Scientist: The target is a Rieske (2Fe-2S) protein from a Calditrichota bacterium: MTRLYLCETADIKKKHSRVFELENGLNIVVFHTKKGFFALENRCPHAGAALNDGMIKKDVLMCIWHGWKFNLQTGACLNQPQNPVRTFPLFIENNALYIAI

The starting minibinder is: GKLSDEEIDELIVDYLYEKFKKTKDKNVRRYIAKILWELGPDYEKDPEYRKAVSEPPKPIKSKEELREFVKKFPKRYRKFLYEYLRKFR

Structure prediction before any mutation:
């Protein structure tokens, strides 16, 4: 397993997110919620909207365009189970965030 | 010393739902519906709310655009809405 350094945990305030464009071209959003950090591909599978503009209620992310909803932890789509958003494991060591790719 | 987020949320939620019902601006209505999804009680029985929550608002692409957007609301709510809409962006 390869862990890629993203940032310090303090670089993403609670109730905020940060977008990362990885060297392989993958666009990732990391949300810092009350329950911790979650990494998802920053693209809604419905119409391609950037998910970093979305809204969060408990463990649900809503895409701001058409209101499609996703579980933050699993990426499962509440609107159409066949259209999940990709999620990525995150690791925290010494107040630094790493993503597994 | 600051008011709790819950106290602020209750005061603004009643205002936002009233503005949602009265505003003629479709974009404002769409943003309000999504804000209410997160902050308010369940409005799913309101068909105008269900429609607005499923419709795309015009993107706010800059801090300048966000400042102009919140001017559509009373001064007492602008700081809260600015900071709220800037979260997760």
């Amino acid at each position: 397993m390869t862990r890629l350094y993203l940032c310090e945990t303090a670089d993403i305030k609670k109730k905020h997110s940060r977008v990362f464009e990885l060297e392989n071209g993958l666009n990732i959003v990391v949300f810092h919620t009350k329950k911790g950090f979650f990494a998802l591909e920053n693209r809604c599978p419905h119409a391609g909207a950037a998910l970093n503009d979305g809204m969060i209620k408990k463990d649900v992310l809503m895409c701001i365009w058409h209101g499609w909803k996703f579980n933050l932890q699993t990426g499962a789509c509440l609107n159409q189970p066949q259209n999940p958003v990709r999620t990525f494991p995150l690791f925290i060591e010494n107040n630094a965030l790493y993503i597994a790719i | 010393g600051k008011l709790s987020d819950e106290e602020i949320d209750e005061l603004i939620v009643d205002y936002l739902y009233e503005k949602f019902k009265k505003t003629k601006d479709k974009n404002v209505r769409r943003y309000i519906a999504k804000i209410l999804w997160e902050l308010g009680p369940d409005y799913e029985k309101d068909p105008e709310y269900r429609k607005a929550v499923s419709e795309p608002p015009k993107p706010i692409k800059s801090k300048e655009e966000l400042r102009e957007f919140v001017k559509k609301f009373p001064k007492r709510y602008r700081k809260f809405l600015y900071e709220y809409l800037r979260k997760f962006r």

Colleague: Every structure, gain, loss and tie discussed here is computed rather than measured.

Scientist: What happens with the binder changes Y31F and F88Y?

Colleague: Y31 rests on target I64. F88 contacts target K15, H16, S17, F31 and I56, with a backbone hydrogen bond to S17. The pair is computed to be neutral, so the starting design remains our reference. Y88 adds a backbone hydrogen bond with target K15, while position 31 mostly loses contact.

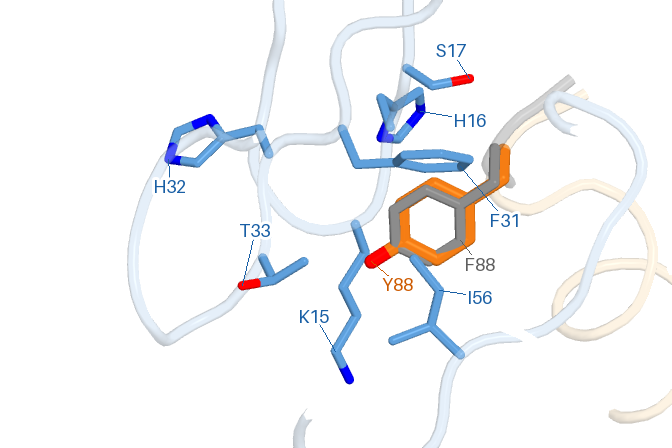
F88Y (old side chain gray, new orange) beside target K15, H16 and S17 (blue). Each close-up shows one of several predicted models, with close polar atoms joined by dashes; the text goes by what most predictions agree on, which may be fewer bonds.

Scientist: And P56L, F88Y and R89A?

Colleague: Beyond F88's contacts, loop residue P56 lies against target W65, and R89 grazes target S17, N52 and D53. The calculation strongly disfavors this round. No reliable binding geometry emerges, possibly because the loop needs proline's rigidity.

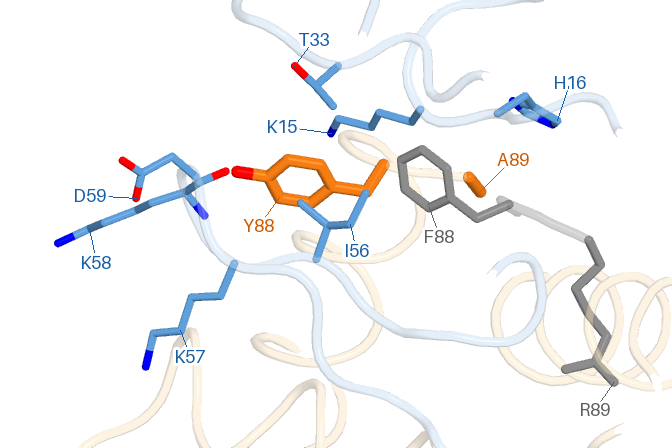
F88Y and R89A overlaid on the earlier pose, near target K15, H16 and I56.

Scientist: What about Y31K with F88Y?

Colleague: These again replace the rings on target I64 and around target H16. Binding is predicted to weaken greatly, with no dependable pose. Since F88Y is tolerated alongside Y31F, the likely problem is a charge beside hydrophobic I64.

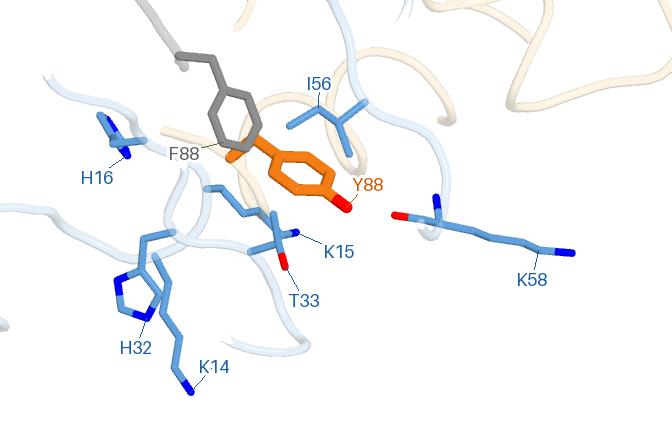
F88Y overlaid on the earlier pose, near target K15, H16 and T33.

Scientist: Suppose P57K accompanies F88Y instead?

Colleague: Binder P57 also leans on target I64. This pair is expected to hurt badly. The binder's placement becomes uncertain, perhaps because flexible, charged lysine replaces a compact nonpolar contact.

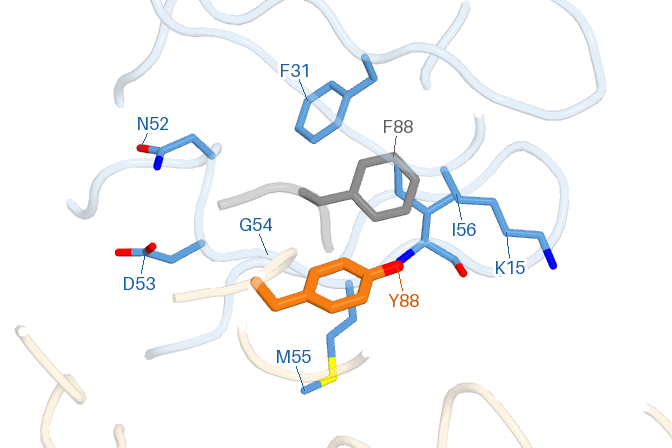
F88Y overlaid on the earlier pose, near target F31, N52 and I56.

Scientist: How do E38V, K87R and F88N fare?

Colleague: E38, in helix 2, touches target I56, while K87 shares target K15 and H16 with F88. The combination outperforms in silico and becomes the reference. V38 meets target M55, R87 contacts target H16 near positively charged K15, and N88 hydrogen-bonds to the target's N52 backbone. Binder W37 and V53 lose some packing. Valine against methionine plausibly compensates, though no change is isolated.

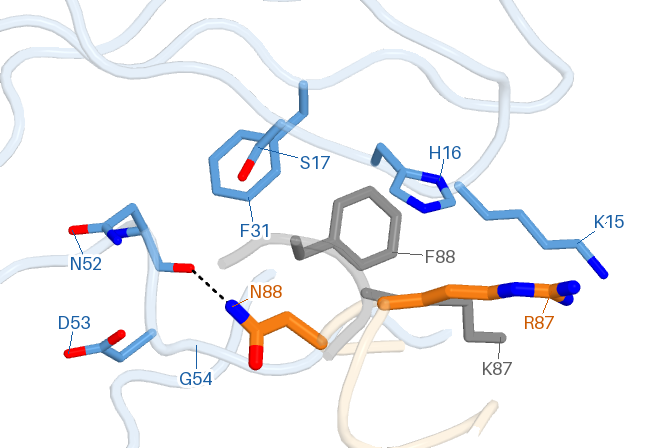
F88N and K87R with target K15, H16 and N52.

Scientist: What do I35E and L85F do?

Colleague: Both original helix residues only brush target M55. The round is computed to be highly unfavorable, leaving no trustworthy pose. Such marginal contacts don't explain the loss.

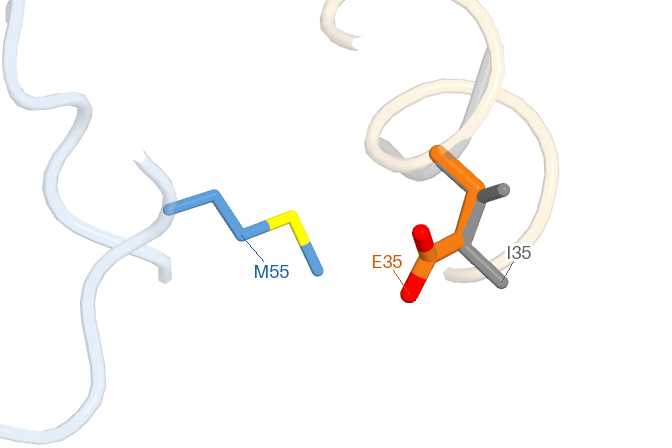
I35E with target M55.

Scientist: And V38E with N88M?

Colleague: V38 sits on target M55, and N88 bonds to target N52. These changes are expected to hurt. E38 returns to target I56, M88 meets target D53, and binder W37 and Y84 pick up M55. Those gains may not repay the lost valine contact and hydrogen bond.

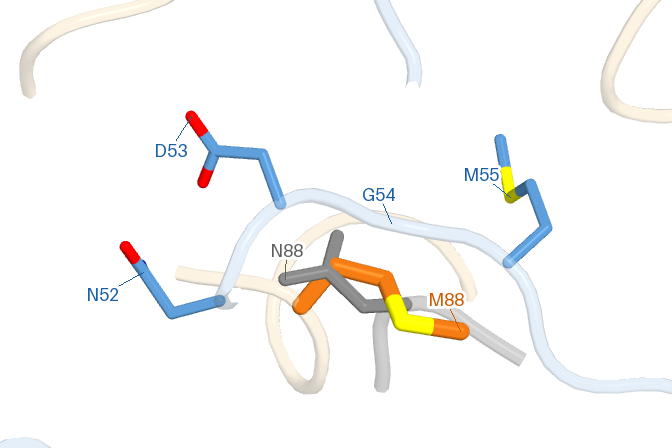
N88M with target N52 and D53.

Scientist: What comes of E65D and Y84W?

Colleague: E65, in helix 4, has no stable target contact, and Y84, in helix 5, skims target M55. The calculation favors the pair, making it the reference. W84 now packs against M55 while D65 stays off the interface, so better hydrophobic coverage of the methionine is the likelier explanation.

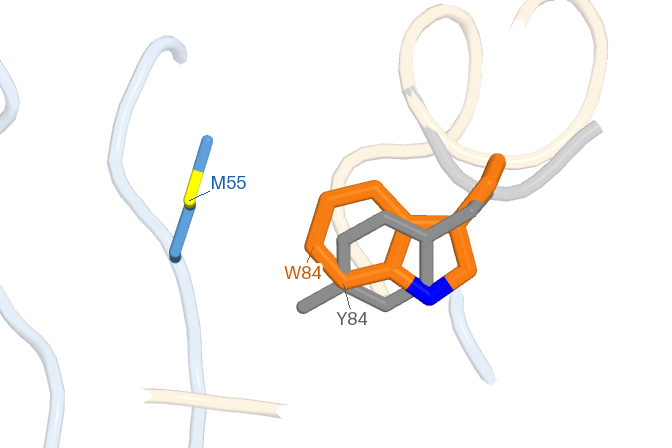
Y84W with target M55.

Scientist: How about K34S, V38Y and R89N?

Colleague: K34, in helix 2, lies across target M55, M62 and I64 and hydrogen-bonds to the I64 backbone. V38 and, in this reference, R89 touch M55. The variant underperforms severely in silico and cannot be placed reliably. Serine probably lacks lysine's reach, and tyrosine may crowd M55.

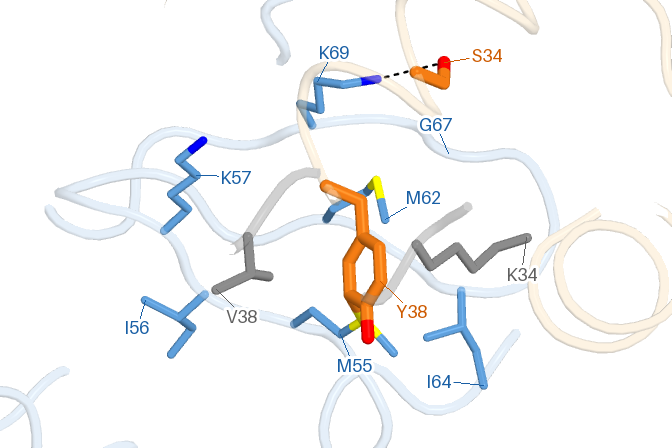
V38Y and K34S with target M55, M62 and I64.

Scientist: And K34G plus P56Y?

Colleague: K34 spans that same patch, and P56 contacts target W65. Predicted binding weakens sharply, with no convincing pose. Glycine removes the side chain and may loosen the helix, while tyrosine could reshape the loop.

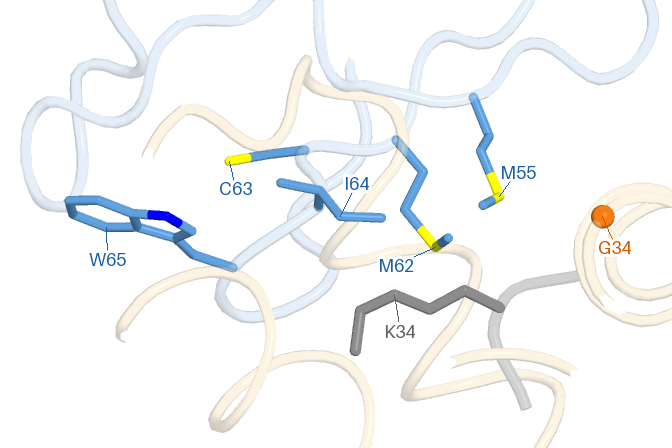
K34G overlaid on the earlier pose, near target M55, M62 and I64.

Scientist: What about K34E, V38E and N88Y?

Colleague: K34 and V38 cover the target's M55 patch. N88 now touches target F31 and hydrogen-bonds to target S17 and N52. This round is heavily disfavored by the calculation. Its geometry is uncertain, but two acidic side chains would suit that nonpolar patch poorly.

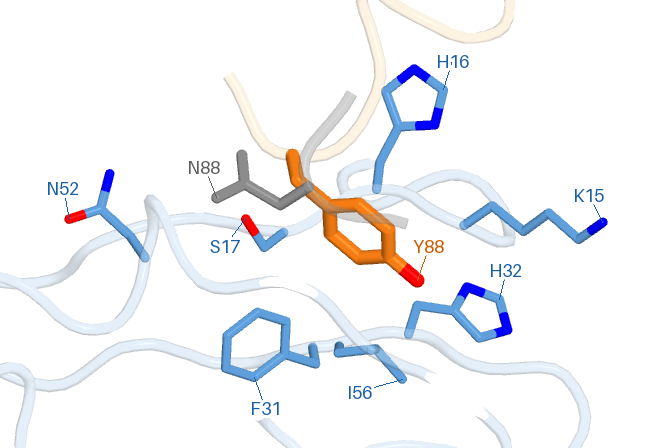
N88Y with target S17, F31 and N52.

Scientist: Where do V38D, G40V and P57W lead?

Colleague: V38 contacts target M55, loop residue G40 grazes target K57, and P57 meets target I64. The changes are expected to hurt greatly, and no credible pose results. Charge beside methionine or altered loop shapes could be responsible.

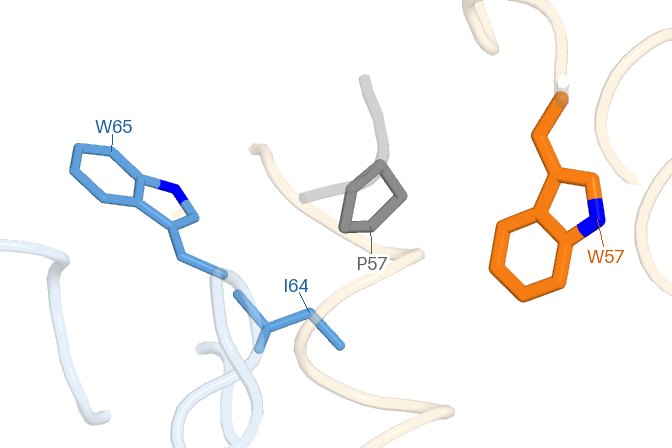
P57W overlaid on the earlier pose, near target I64 and W65.

Scientist: And Y31V, K34M and V38L, all in helix 2?

Colleague: Y31 now only brushes target I64, K34 bonds to its backbone, and both K34 and V38 touch target M55. The set is computed to be very unfavorable, without a dependable pose. Hydrophobicity alone seems insufficient: methionine resembles lysine's stem but cannot donate its side-chain hydrogen bond.

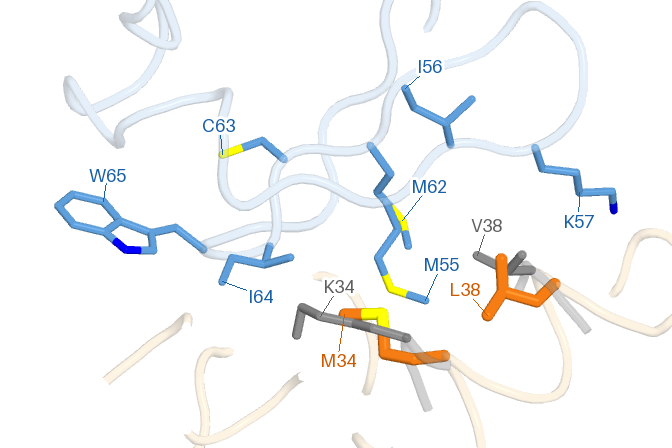
K34M and V38L with target M55, M62 and I64.

Scientist: What follows from W37F, S54G and R89L?

Colleague: W37, in helix 2, nestles against target K57, V60, M62 and K69, its backbone hydrogen-bonding to K57. S54 skims target W65 and H66, and R89 touches target M55. Binding is predicted to weaken drastically. Placement is unreliable, perhaps because phenylalanine covers less surface than tryptophan, though the other changes may contribute.

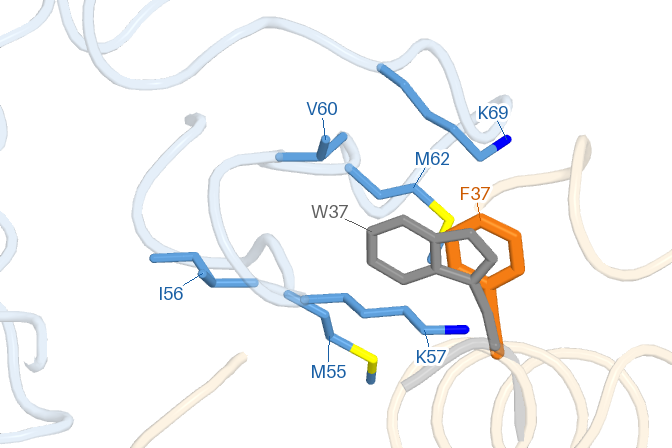
W37F overlaid on the earlier pose, near target K57, V60, M62 and K69.

Scientist: How do W37D, P56L and R87N compare with the reference?

Colleague: W37 occupies that same site, P56 meets target W65, and R87 meets target H16. The variant falls far short in silico, with no settled pose. Despite the nearby target lysines, aspartate's charge probably cannot replace a broad ring's packing.

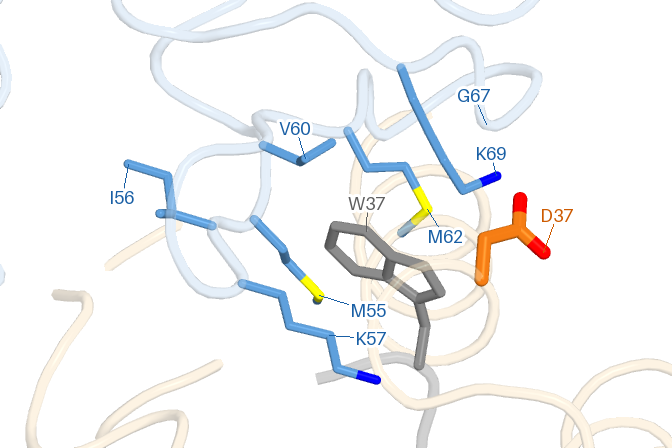
W37D overlaid on the earlier pose, near target K57, M62 and K69.

Scientist: And L85I with R89Y?

Colleague: L85 lightly touches target M55, while R89 rests against it. The calculation disfavors the pair. I85 makes no lasting contact and Y89 merely grazes target D53, suggesting that uncovering M55 is costly.

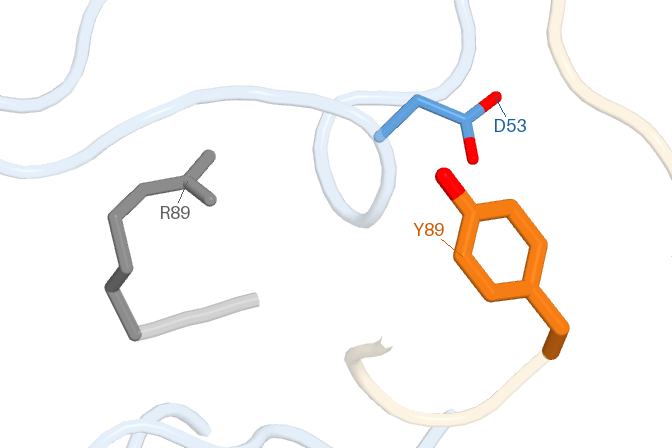
R89Y near target D53, with the old binder overlaid on the new pose.

Scientist: What about W84F and N88Y?

Colleague: W84 covers target M55, and N88 engages target S17, F31 and N52. The pair is predicted to strengthen binding and becomes the reference. F84 keeps the M55 contact. Y88 spreads over target K15, H16, S17, F31, T33 and I56, with backbone hydrogen bonds to K15 and S17. R89 gains a salt bridge with target D53, while R87 leaves H16. Broader packing and the charge pair plausibly help, but neither change is isolated.

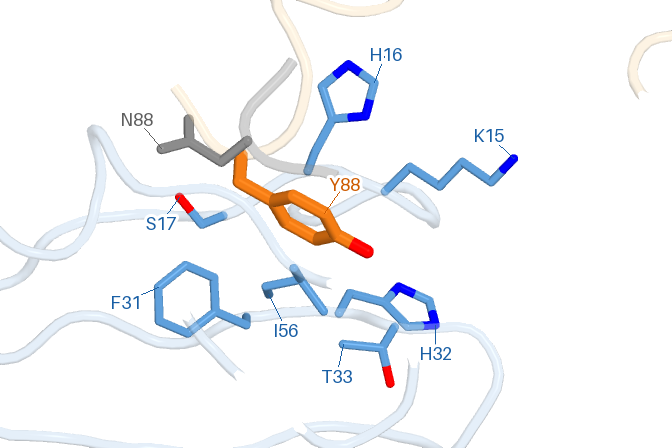
N88Y with target K15, S17, F31 and I56.

Scientist: Which design is best overall?

Colleague: This reference, which far outperforms the start in silico and has a confidently predicted interface. It carries E38V, E65D, Y84F, K87R and F88Y: GKLSDEEIDELIVDYLYEKFKKTKDKNVRRYIAKILWVLGPDYEKDPEYRKAVSEPPKPIKSKEDLREFVKKFPKRYRKFLYEFLRRYR

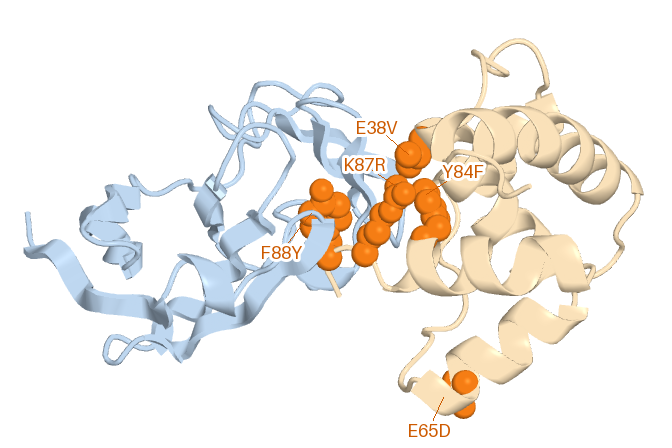
The final complex, with the target pale blue, the binder pale orange and side chains differing from the start as orange spheres.

Scientist: So what does this target want from a binder?

Colleague: The predictions favor nonpolar coverage of target M55, M62 and I64, supplied by the binder's long K34 side chain, compact V38 and an aromatic ring at 84. They also favor keeping W37 against target K57, V60, M62 and K69, and prolines 56 and 57 against target W65 and I64. At the binder's tail, they favor Y88 around target S17 and F31, with positive R89 paired to target D53.

They argue against acidic residues at binder positions 34, 37 and 38, lysine at 31, shrinking K34 or W37, and replacing those prolines. These lessons are inferred from combined changes, and context matters: Y88 appears in both favored and disfavored designs, so it is not expected to rescue a binder that gives up the central hydrophobic contacts.